# Fitting a nanobody to the helix and strand surface of an EthD domain

A protein surface that mixes helices, loops and β-strands poses two chemical problems at once. A binder has to find hydrogen-bond partners for exposed backbone groups, and it has to cover nonpolar patches without stranding the charged side chains among them. The target here is an EthD domain-containing protein from Actinomycetes, and the binder is a 125-residue nanobody. All structures and binding effects below are computed, and none has been measured.

Target sequence: MSYQISVCYGTPDDPAAFDEYYRTTHVPLAAKVPGLAGLSWGKCRSLDGSEPQFYAVAQLRFATEADLQQALASPEMKAAGKDVRNFATGGASMFVQQLESPLS

Starting nanobody: EVQLVESGGGLVQPGGSLRLSCAASGVTGSIVLVGWFRQAPGKGREFVATHVNFGGVVRTNYADSVKGRFTISRDNAGNSVYLQMNSLRAEDTAVYYCLFVVRYSSDVIDLRFYWGQGTQVTVSS

The predicted pose of the binder on its target:
């Protein structure tokens, strides 16, 4: 079993500024969150070529529920969450899911 | 397969020094962040020090509780990270974990986090 926090970002006022801040400032802050197993982020495109529902999606992955719960309670996660307002002008939606391992 | 080997922990008196080492093998991507975290008994794992080289940014950060006493460093090949711990205090007692964060693609952000098994540091009279 593994766990994931997903962050779905709405279209920002300035996509180039969003991308630059995310890569140079936000990712280093998020990497301080204890117990991370992985972090991925990518810009979205619709399958039909229309404007996607979200501009970009990030995934913060954790190996265990205990790692996830510790991370959610950490000051590093609070700092990363507060930093979202510095670049996510189109808003951010966050949620947790438990992922099934195909080999477990 | 990425493997991390931590060393340098032990028992030391208050005011003493220790140097932790962590060597990575099997890394085929770019190491974009190295760091140290610690976990004291009954507490959660917490950030101690990181050195990031990612997205054109090179930055070193320390937890407030260790600034001026601890120094993170990395060898020239980039496969080893060190933590020099000076002026140790009882509250520094913890299991210390090294972290390597690896990026396997230059086109996307997809980071893998590799944690050491932990090395015990005990500061006691």
């Amino acid at each position: 079993m593994s766990y994931q926090i997903s962050v779905c970002y709405g279209t920002p006022d300035d996509p180039a500024a969003f991308d630059e801040y995310y890569r140079t400032t936000h990712v280093p802050l998020a990497a301080k969150v204890p117990g991370l197993a992985g972090l991925s982020w990518g810009k979205c495109r619709s399958l039909d070529g229309s404007e996607p529902q979200f501009y970009a999606v990030a995934q913060l992955r954790f190996a265990t529920e205990a790692d996830l719960q510790q991370a959610l309670a950490s000051p590093e996660m609070k700092a990363a969450g507060k930093d979202v307002r510095n670049f996510a002008t189109g808003g951010a939606s966050m949620f947790v899911q438990q992922l099934e391992s195909p080999l477990s | 397969e990425v493997q991390l080997v931590e060393s340098g922990g032990g028992l030391v008196q208050p005011g003493g020094s220790l140097r932790l080492s962590c060597a990575a093998s099997g890394v085929t991507g770019s190491i974009v962040l190295v760091g140290w975290f610690r976990q004291a008994p009954g507490k959660g794992r917490e950030f101690v020090a990181t050195h990031v080289n990612f997205g054109g940014v090179v930055r070193t950060n320390y937890a407030d509780s260790v600034k001026g006493r601890f120094t993170i460093s990395r060898d020239n090949a980039g496969n080893s990270v060190y933590l020099q711990m000076n002026s140790l205090r009882a509250e520094d007692t913890a299991v210390y974990y090294c972290l390597f964060v690896v990026r396997y693609s230059s086109d996307v952000i997809d980071l893998r986090f590799y944690w050491g098994q932990g090395t015990q540091v005990t500061v006691s009279s």

Residues are numbered sequentially along each chain, with no antibody numbering scheme.

In the starting model, the nanobody's CDR3 loop runs along a target strand, making backbone hydrogen bonds to Ala37, Leu39 and Trp41. CDR2 lies against the helical stretch from target Arg23 to Pro28, and framework residues meet target Lys32, Pro34, Gly35, Leu36, Gln70 and Glu76. Each design is built from, and compared with, the best one so far, called the template.

## Design 1: V52S

Binder Val52, in CDR2, packs against target Pro28. With serine in its place, computed binding goes up, and this design becomes the template.

Ser52 only grazes Pro28, but binder Phe54 now packs there, and binder Arg59 gains a hydrogen bond to the backbone of target Thr24. Framework Asn61 loses its contact with target Lys32. The gain may come from CDR2 settling differently, more than from the serine itself.

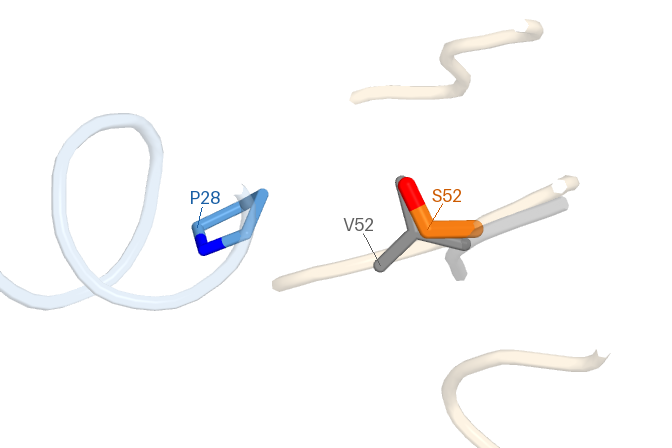
V52S beside target Pro28, with the old side chain in gray, the new one in orange and target residues in blue. Only one of the repeated predictions is pictured each time, with dashes for its possible hydrogen bonds; the discussion ignores those that don't recur across predictions.

## Design 2: L111P

Binder Leu111, in CDR3, packs on target Leu39 and shares a backbone hydrogen bond with it. Proline here is predicted to diminish binding sharply, and the template stays.

The variant has no reliable pose. Proline lacks an amide hydrogen and restricts the backbone, so it probably suits strand pairing poorly, and it also gives up leucine's nonpolar reach.

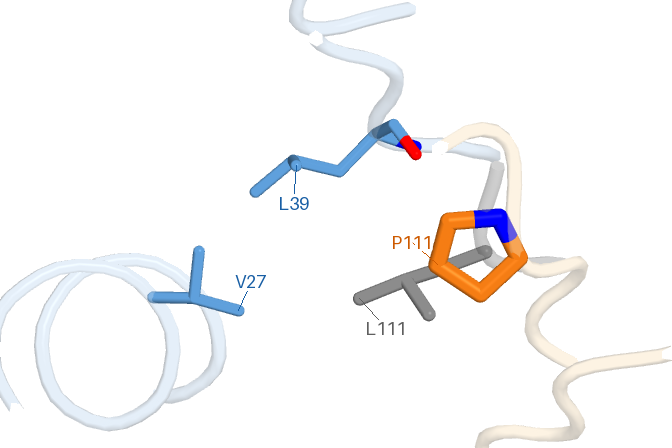
L111P laid onto the template's pose, near target Val27 and Leu39.

## Design 3: L33I

Binder Leu33, in CDR1, makes only glancing contact with target Ala31. The isoleucine version is a better predicted binder and takes over as the template.

Ile33 brushes both Pro28 and Ala31 of the target, while binder Phe54 shifts its packing from Pro28 to Arg23. Branching closer to the backbone may help seat the neighbouring loop, though such light contacts offer no firm explanation.

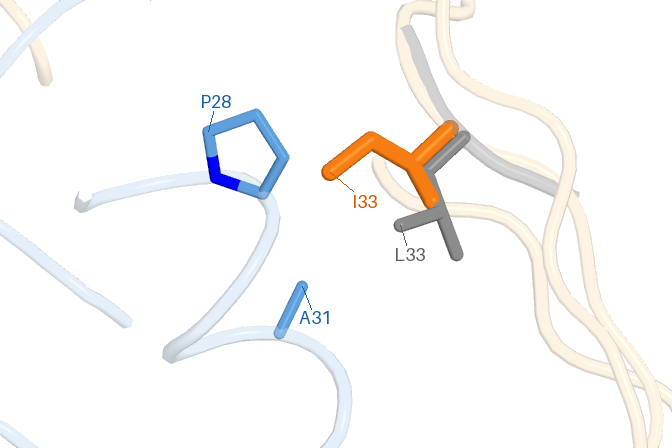
L33I with target Pro28 and Ala31.

## Design 4: F113M

Binder Phe113, in CDR3, nestles among target Ala31, Leu36, Ala37, Gly38 and Leu39, and its backbone hydrogen-bonds to Ala37. With methionine, the modelled interaction gets much weaker, so phenylalanine is kept.

No dependable pose emerges. Methionine is nonpolar too, but a flexible chain probably cannot fill this site as a flat, rigid ring does.

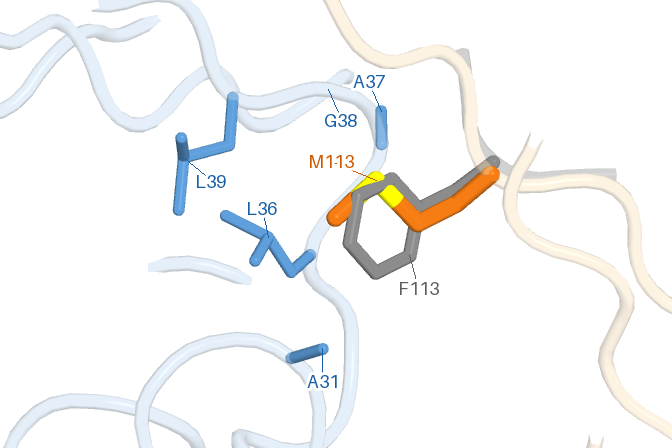
F113M among target Ala31, Leu36, Ala37, Gly38 and Leu39.

## Design 5: G55N

Binder Gly55, in CDR2, sits just within reach of target Arg23. Computed binding goes down with asparagine, and the substitution is dropped.

Asn55 touches Arg23 no more firmly than glycine does, and binder Phe54 slips from Arg23 onto Pro28. The added side chain seems to disturb its neighbour without making a useful contact of its own.

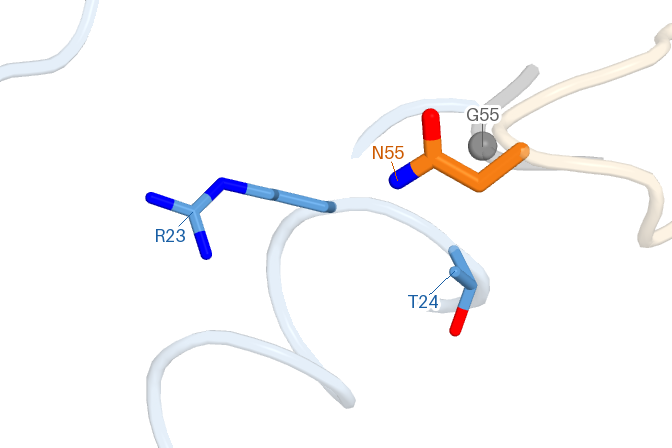
G55N near target Arg23 and Thr24.

## Design 6: I109V

In the template, CDR3 residue Ile109 packs on target Tyr22, Arg23 and Trp41 and pairs with the Trp41 backbone. Shortening it to valine gives a poorer predicted binder, which is not carried forward.

Val109 keeps both the hydrogen bond and the packing with Trp41, but loses Tyr22 and Arg23. Isoleucine's extra carbon apparently lets it bridge from the strand to the helix.

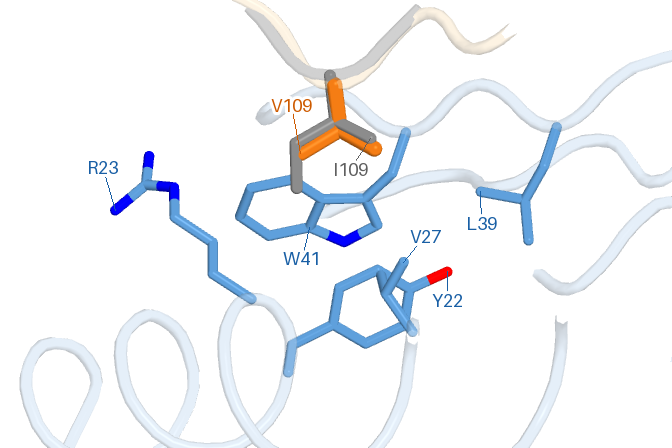
I109V with target Tyr22, Arg23, Val27, Leu39 and Trp41.

## Design 7: D110V/F113S

Binder Asp110, in CDR3, hydrogen-bonds to target Ser40 and forms a salt bridge with target Arg61. Binder Phe113 fills the site between target Ala31 and Leu39. Changing them to valine and serine makes computed binding fall steeply, and neither substitution is kept.

The model cannot place this variant with confidence. Losing the ring is a plausible cause, given the methionine result, but this design cannot separate that from losing the charge.

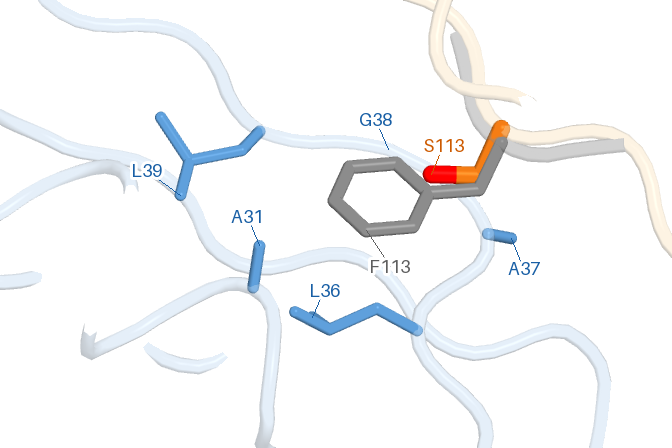
F113S laid onto the template's pose, among target Ala31, Leu36, Ala37, Gly38 and Leu39.

## Design 8: L111Y

Binder Leu111, which rests on target Leu39 and bonds to its backbone, now becomes tyrosine. The result is a far poorer predicted binder, leaving the template unchanged.

Tyr111 keeps the Leu39 contacts and adds packing on target Val27, while binder Phe54 gains Pro28. Elsewhere, binder Phe47 loses its hydrogen bond to target Glu76, Val57 leaves target Thr24, and Arg59 loses a hydrogen bond to target Thr25. The bulkier ring may lever the nanobody out of position, so an added local contact comes at a wider cost.

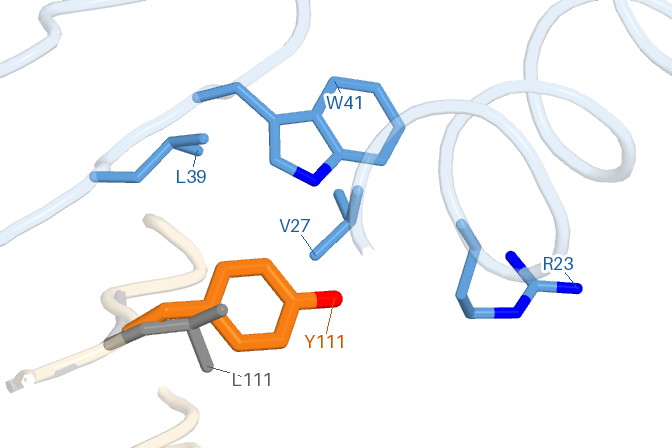
L111Y with target Arg23, Val27, Leu39 and Trp41.

## Design 9: F113Y

Tyrosine adds a hydroxyl to binder Phe113, the ring enclosed by target Ala31 and Leu36 through Leu39. This is predicted to diminish binding greatly, and Phe113 stays.

There is no trustworthy pose to inspect. The site probably lacks the room or the polar partner that a hydroxyl needs, which suggests that being aromatic is not enough.

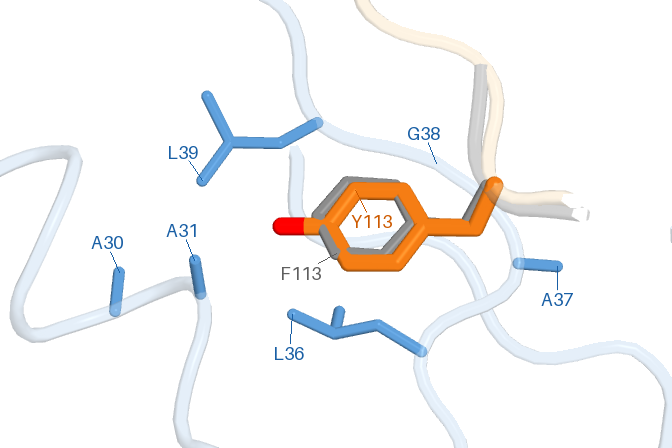
F113Y among target Ala30, Ala31, Leu36, Ala37, Gly38 and Leu39.

## Design 10: S30D/G55Y

Binder Ser30, in CDR1, has no persistent contact with the target, and binder Gly55 only skims target Arg23. With aspartate and tyrosine in these places, the modelled interaction gets stronger. Both substitutions enter the template.

Tyr55 packs on Arg23, while Asp30 still makes no lasting contact. An aromatic ring can lie well against arginine's long side chain and flat guanidinium group, but the pair changes together, so neither can be given the credit.

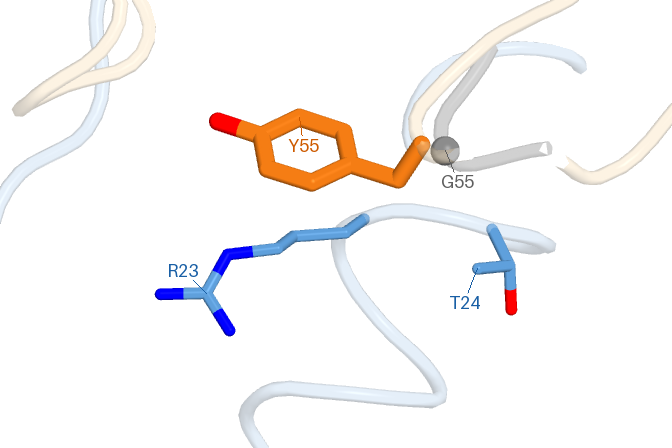
G55Y near target Arg23 and Thr24.

## Design 11: F54D/Y55P

In CDR2, Phe54 packs on target Arg23 and Val27, and Tyr55 also leans on Arg23. Replacing them with aspartate and proline sends computed binding far down, and the template keeps both rings.

Asp54 only grazes Arg23, with no salt bridge, and Pro55 lightly touches Arg23 and Thr24. Binder Ile109 picks up target Val27, but Arg59 loses its hydrogen bond to target Thr25. Lost nonpolar cover and a loop constrained by proline could each contribute.

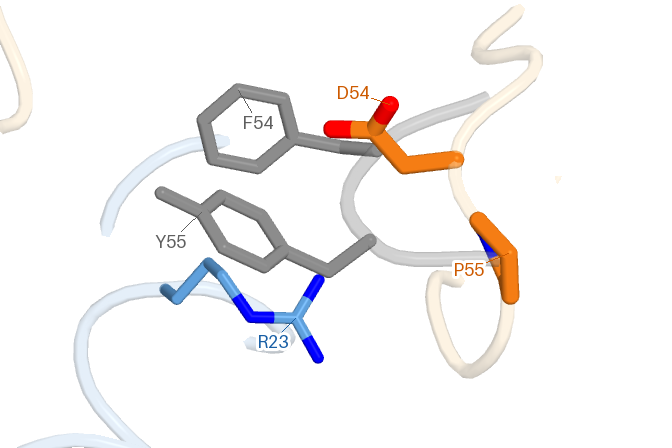
F54D/Y55P near target Arg23, with the old binder laid onto the new pose.

## Design 12: I109E

Glutamate replaces binder Ile109, the residue spanning target Tyr22, Arg23 and Trp41. The modelled interaction gets weaker, so isoleucine remains.

Like valine, Glu109 holds on to Trp41 and loses Tyr22 and Arg23, and it forms no salt bridge with that arginine. New packing of binder Phe54 on Pro28 and Leu111 on Trp41 does not make up the difference. This position appears to need nonpolar bulk that reaches the helix.

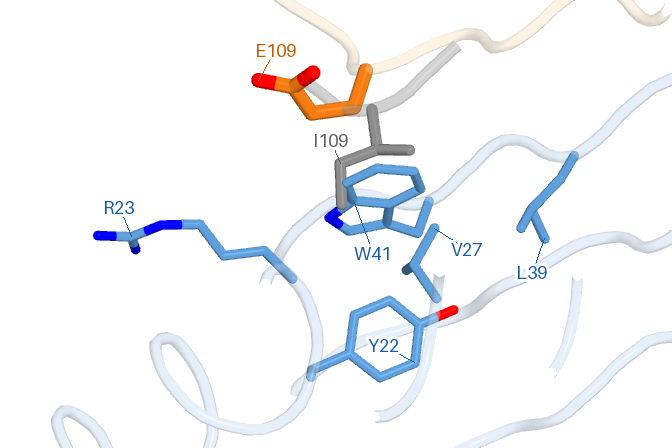
I109E with target Tyr22, Arg23, Val27, Leu39 and Trp41.

## Design 13: R112E

Binder Arg112, in CDR3, lightly touches target Ala37 and Gly38, and in the starting model it lies near the like charge of target Arg61. Reversing the charge leaves computed binding about level, and the template is retained.

Glu112 does form a salt bridge with Arg61. Such a pair may gain little over the contacts that both charges could make with water.

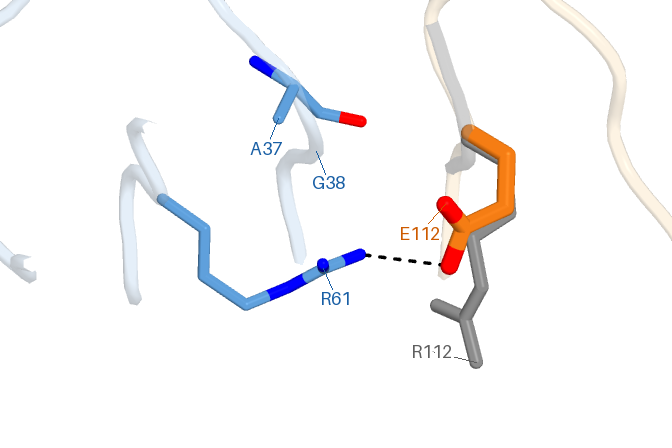
R112E with target Ala37, Gly38 and Arg61.

## Design 14: S52V

Binder Ser52, in marginal contact with target Pro28, returns to the original valine. The reversal is predicted to boost binding, and this design becomes the template.

Val52 packs on Pro28 again, while binder Arg59 loses its hydrogen bond to target Thr25. The opposite substitution was also favored, but before Ile33, Asp30 and Tyr55 were present. The preference may depend on those neighbours: Phe54 no longer covers Pro28, which could make valine useful there.

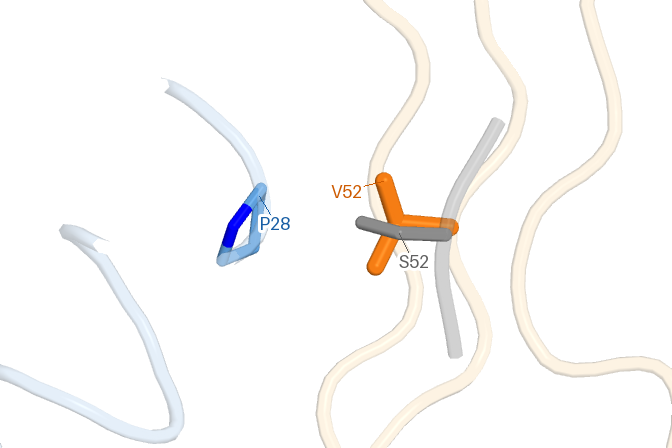
S52V beside target Pro28.

## Design 15: Y55S/R59K

In CDR2, Tyr55 packs on target Arg23, and Arg59 hydrogen-bonds to the backbone of target Thr24. With serine and lysine, the design is about as good a predicted binder as the template, which stays in place.

Ser55 still packs on Arg23, while Lys59 finds no steady partner. Unless the two effects cancel, neither the ring nor the hydrogen bond is essential. At position 55, contact with Arg23 may matter more than aromatic character.

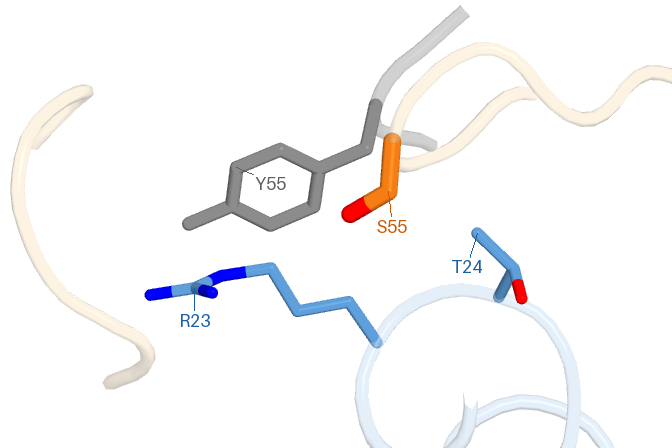
Y55S near target Arg23 and Thr24.

## Design 16: L111N

Asparagine, close to leucine in size but polar, replaces binder Leu111 against target Leu39. Computed binding goes down heavily, and leucine is kept.

The variant lacks a convincing pose. Its backbone could still pair with the strand, so the likely problem is an amide side chain on a nonpolar patch. Together with proline and tyrosine, this suggests that both shape and nonpolar character matter here.

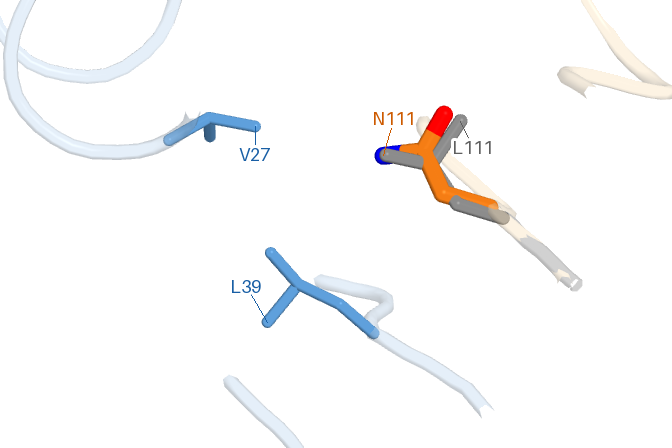
L111N near target Val27 and Leu39.

## Design 17: D110K

Binder Asp110, salt-bridged to target Arg61, becomes a positively charged lysine. The modelled interaction is essentially unchanged, and the template keeps aspartate.

Lys110 loses the bridge and only brushes target Leu39 and Ser40. As at position 112, pairing with Arg61 seems to count for little. This also points toward F113S as the likelier cause of the loss with D110V/F113S, although valine alone is untested.

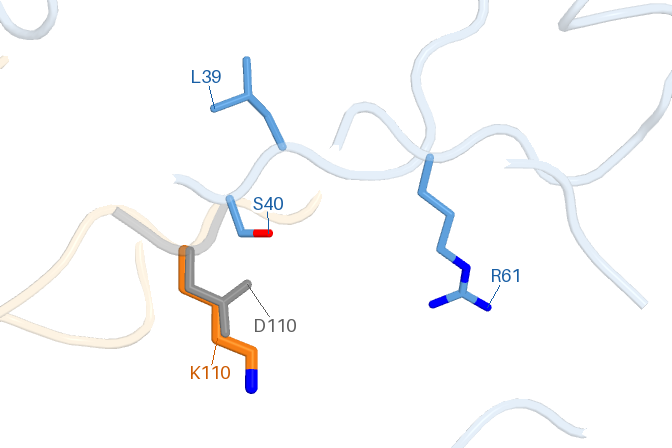
D110K with target Leu39, Ser40 and Arg61.

## The resulting nanobody

The best design overall is Design 14, which carries S30D/L33I/G55Y relative to the start, with Val52 restored. It is a much better predicted binder than the starting nanobody, and its interface is modelled with confidence.

Final sequence: EVQLVESGGGLVQPGGSLRLSCAASGVTGDIVIVGWFRQAPGKGREFVATHVNFYGVVRTNYADSVKGRFTISRDNAGNSVYLQMNSLRAEDTAVYYCLFVVRYSSDVIDLRFYWGQGTQVTVSS

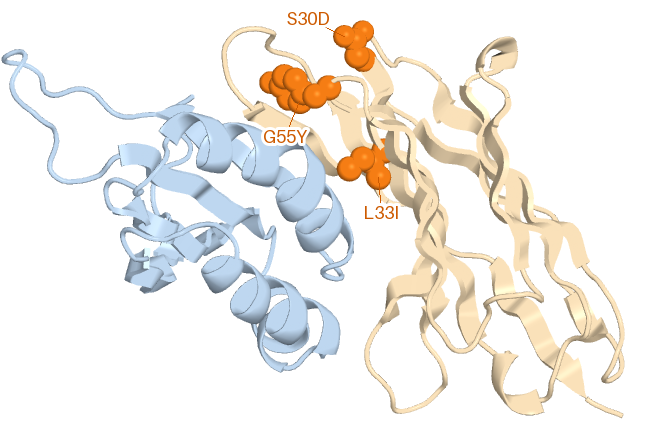
The final complex, with the target in pale blue, the binder in pale orange and the side chains that differ from the start as orange spheres.

## What this target wants from a binder

The predictions favor a CDR3 that pairs with the target's strand through binder positions 109, 111 and 113 and gives each a closely fitting nonpolar side chain. That means isoleucine at 109 between target Tyr22 and Trp41, leucine at 111 on target Leu39, and phenylalanine at 113 among target Ala31 and Leu36 through Leu39. They disfavor shortening or charging 109. They strongly disfavor proline, tyrosine or asparagine at 111, and even near matches such as methionine or tyrosine at 113.

Along the helix, the predictions favor Ile33 and a CDR2 that covers target Arg23, Val27 and Pro28, here with Phe54, Tyr55 and Val52. The choice at 52 appears to depend on its surroundings, and Asp30 is supported only in combination with Tyr55. Asparagine at 55 and the F54D/Y55P pair are best avoided. Binder framework residues Phe37, Arg45, Phe47, Asn61 and Trp115 complete the modelled interface, but their preferences are untested.

Making or breaking a salt bridge to target Arg61 from position 110 or 112 has little effect on computed binding. The predictions put backbone pairing and precise nonpolar fit ahead of charge matching.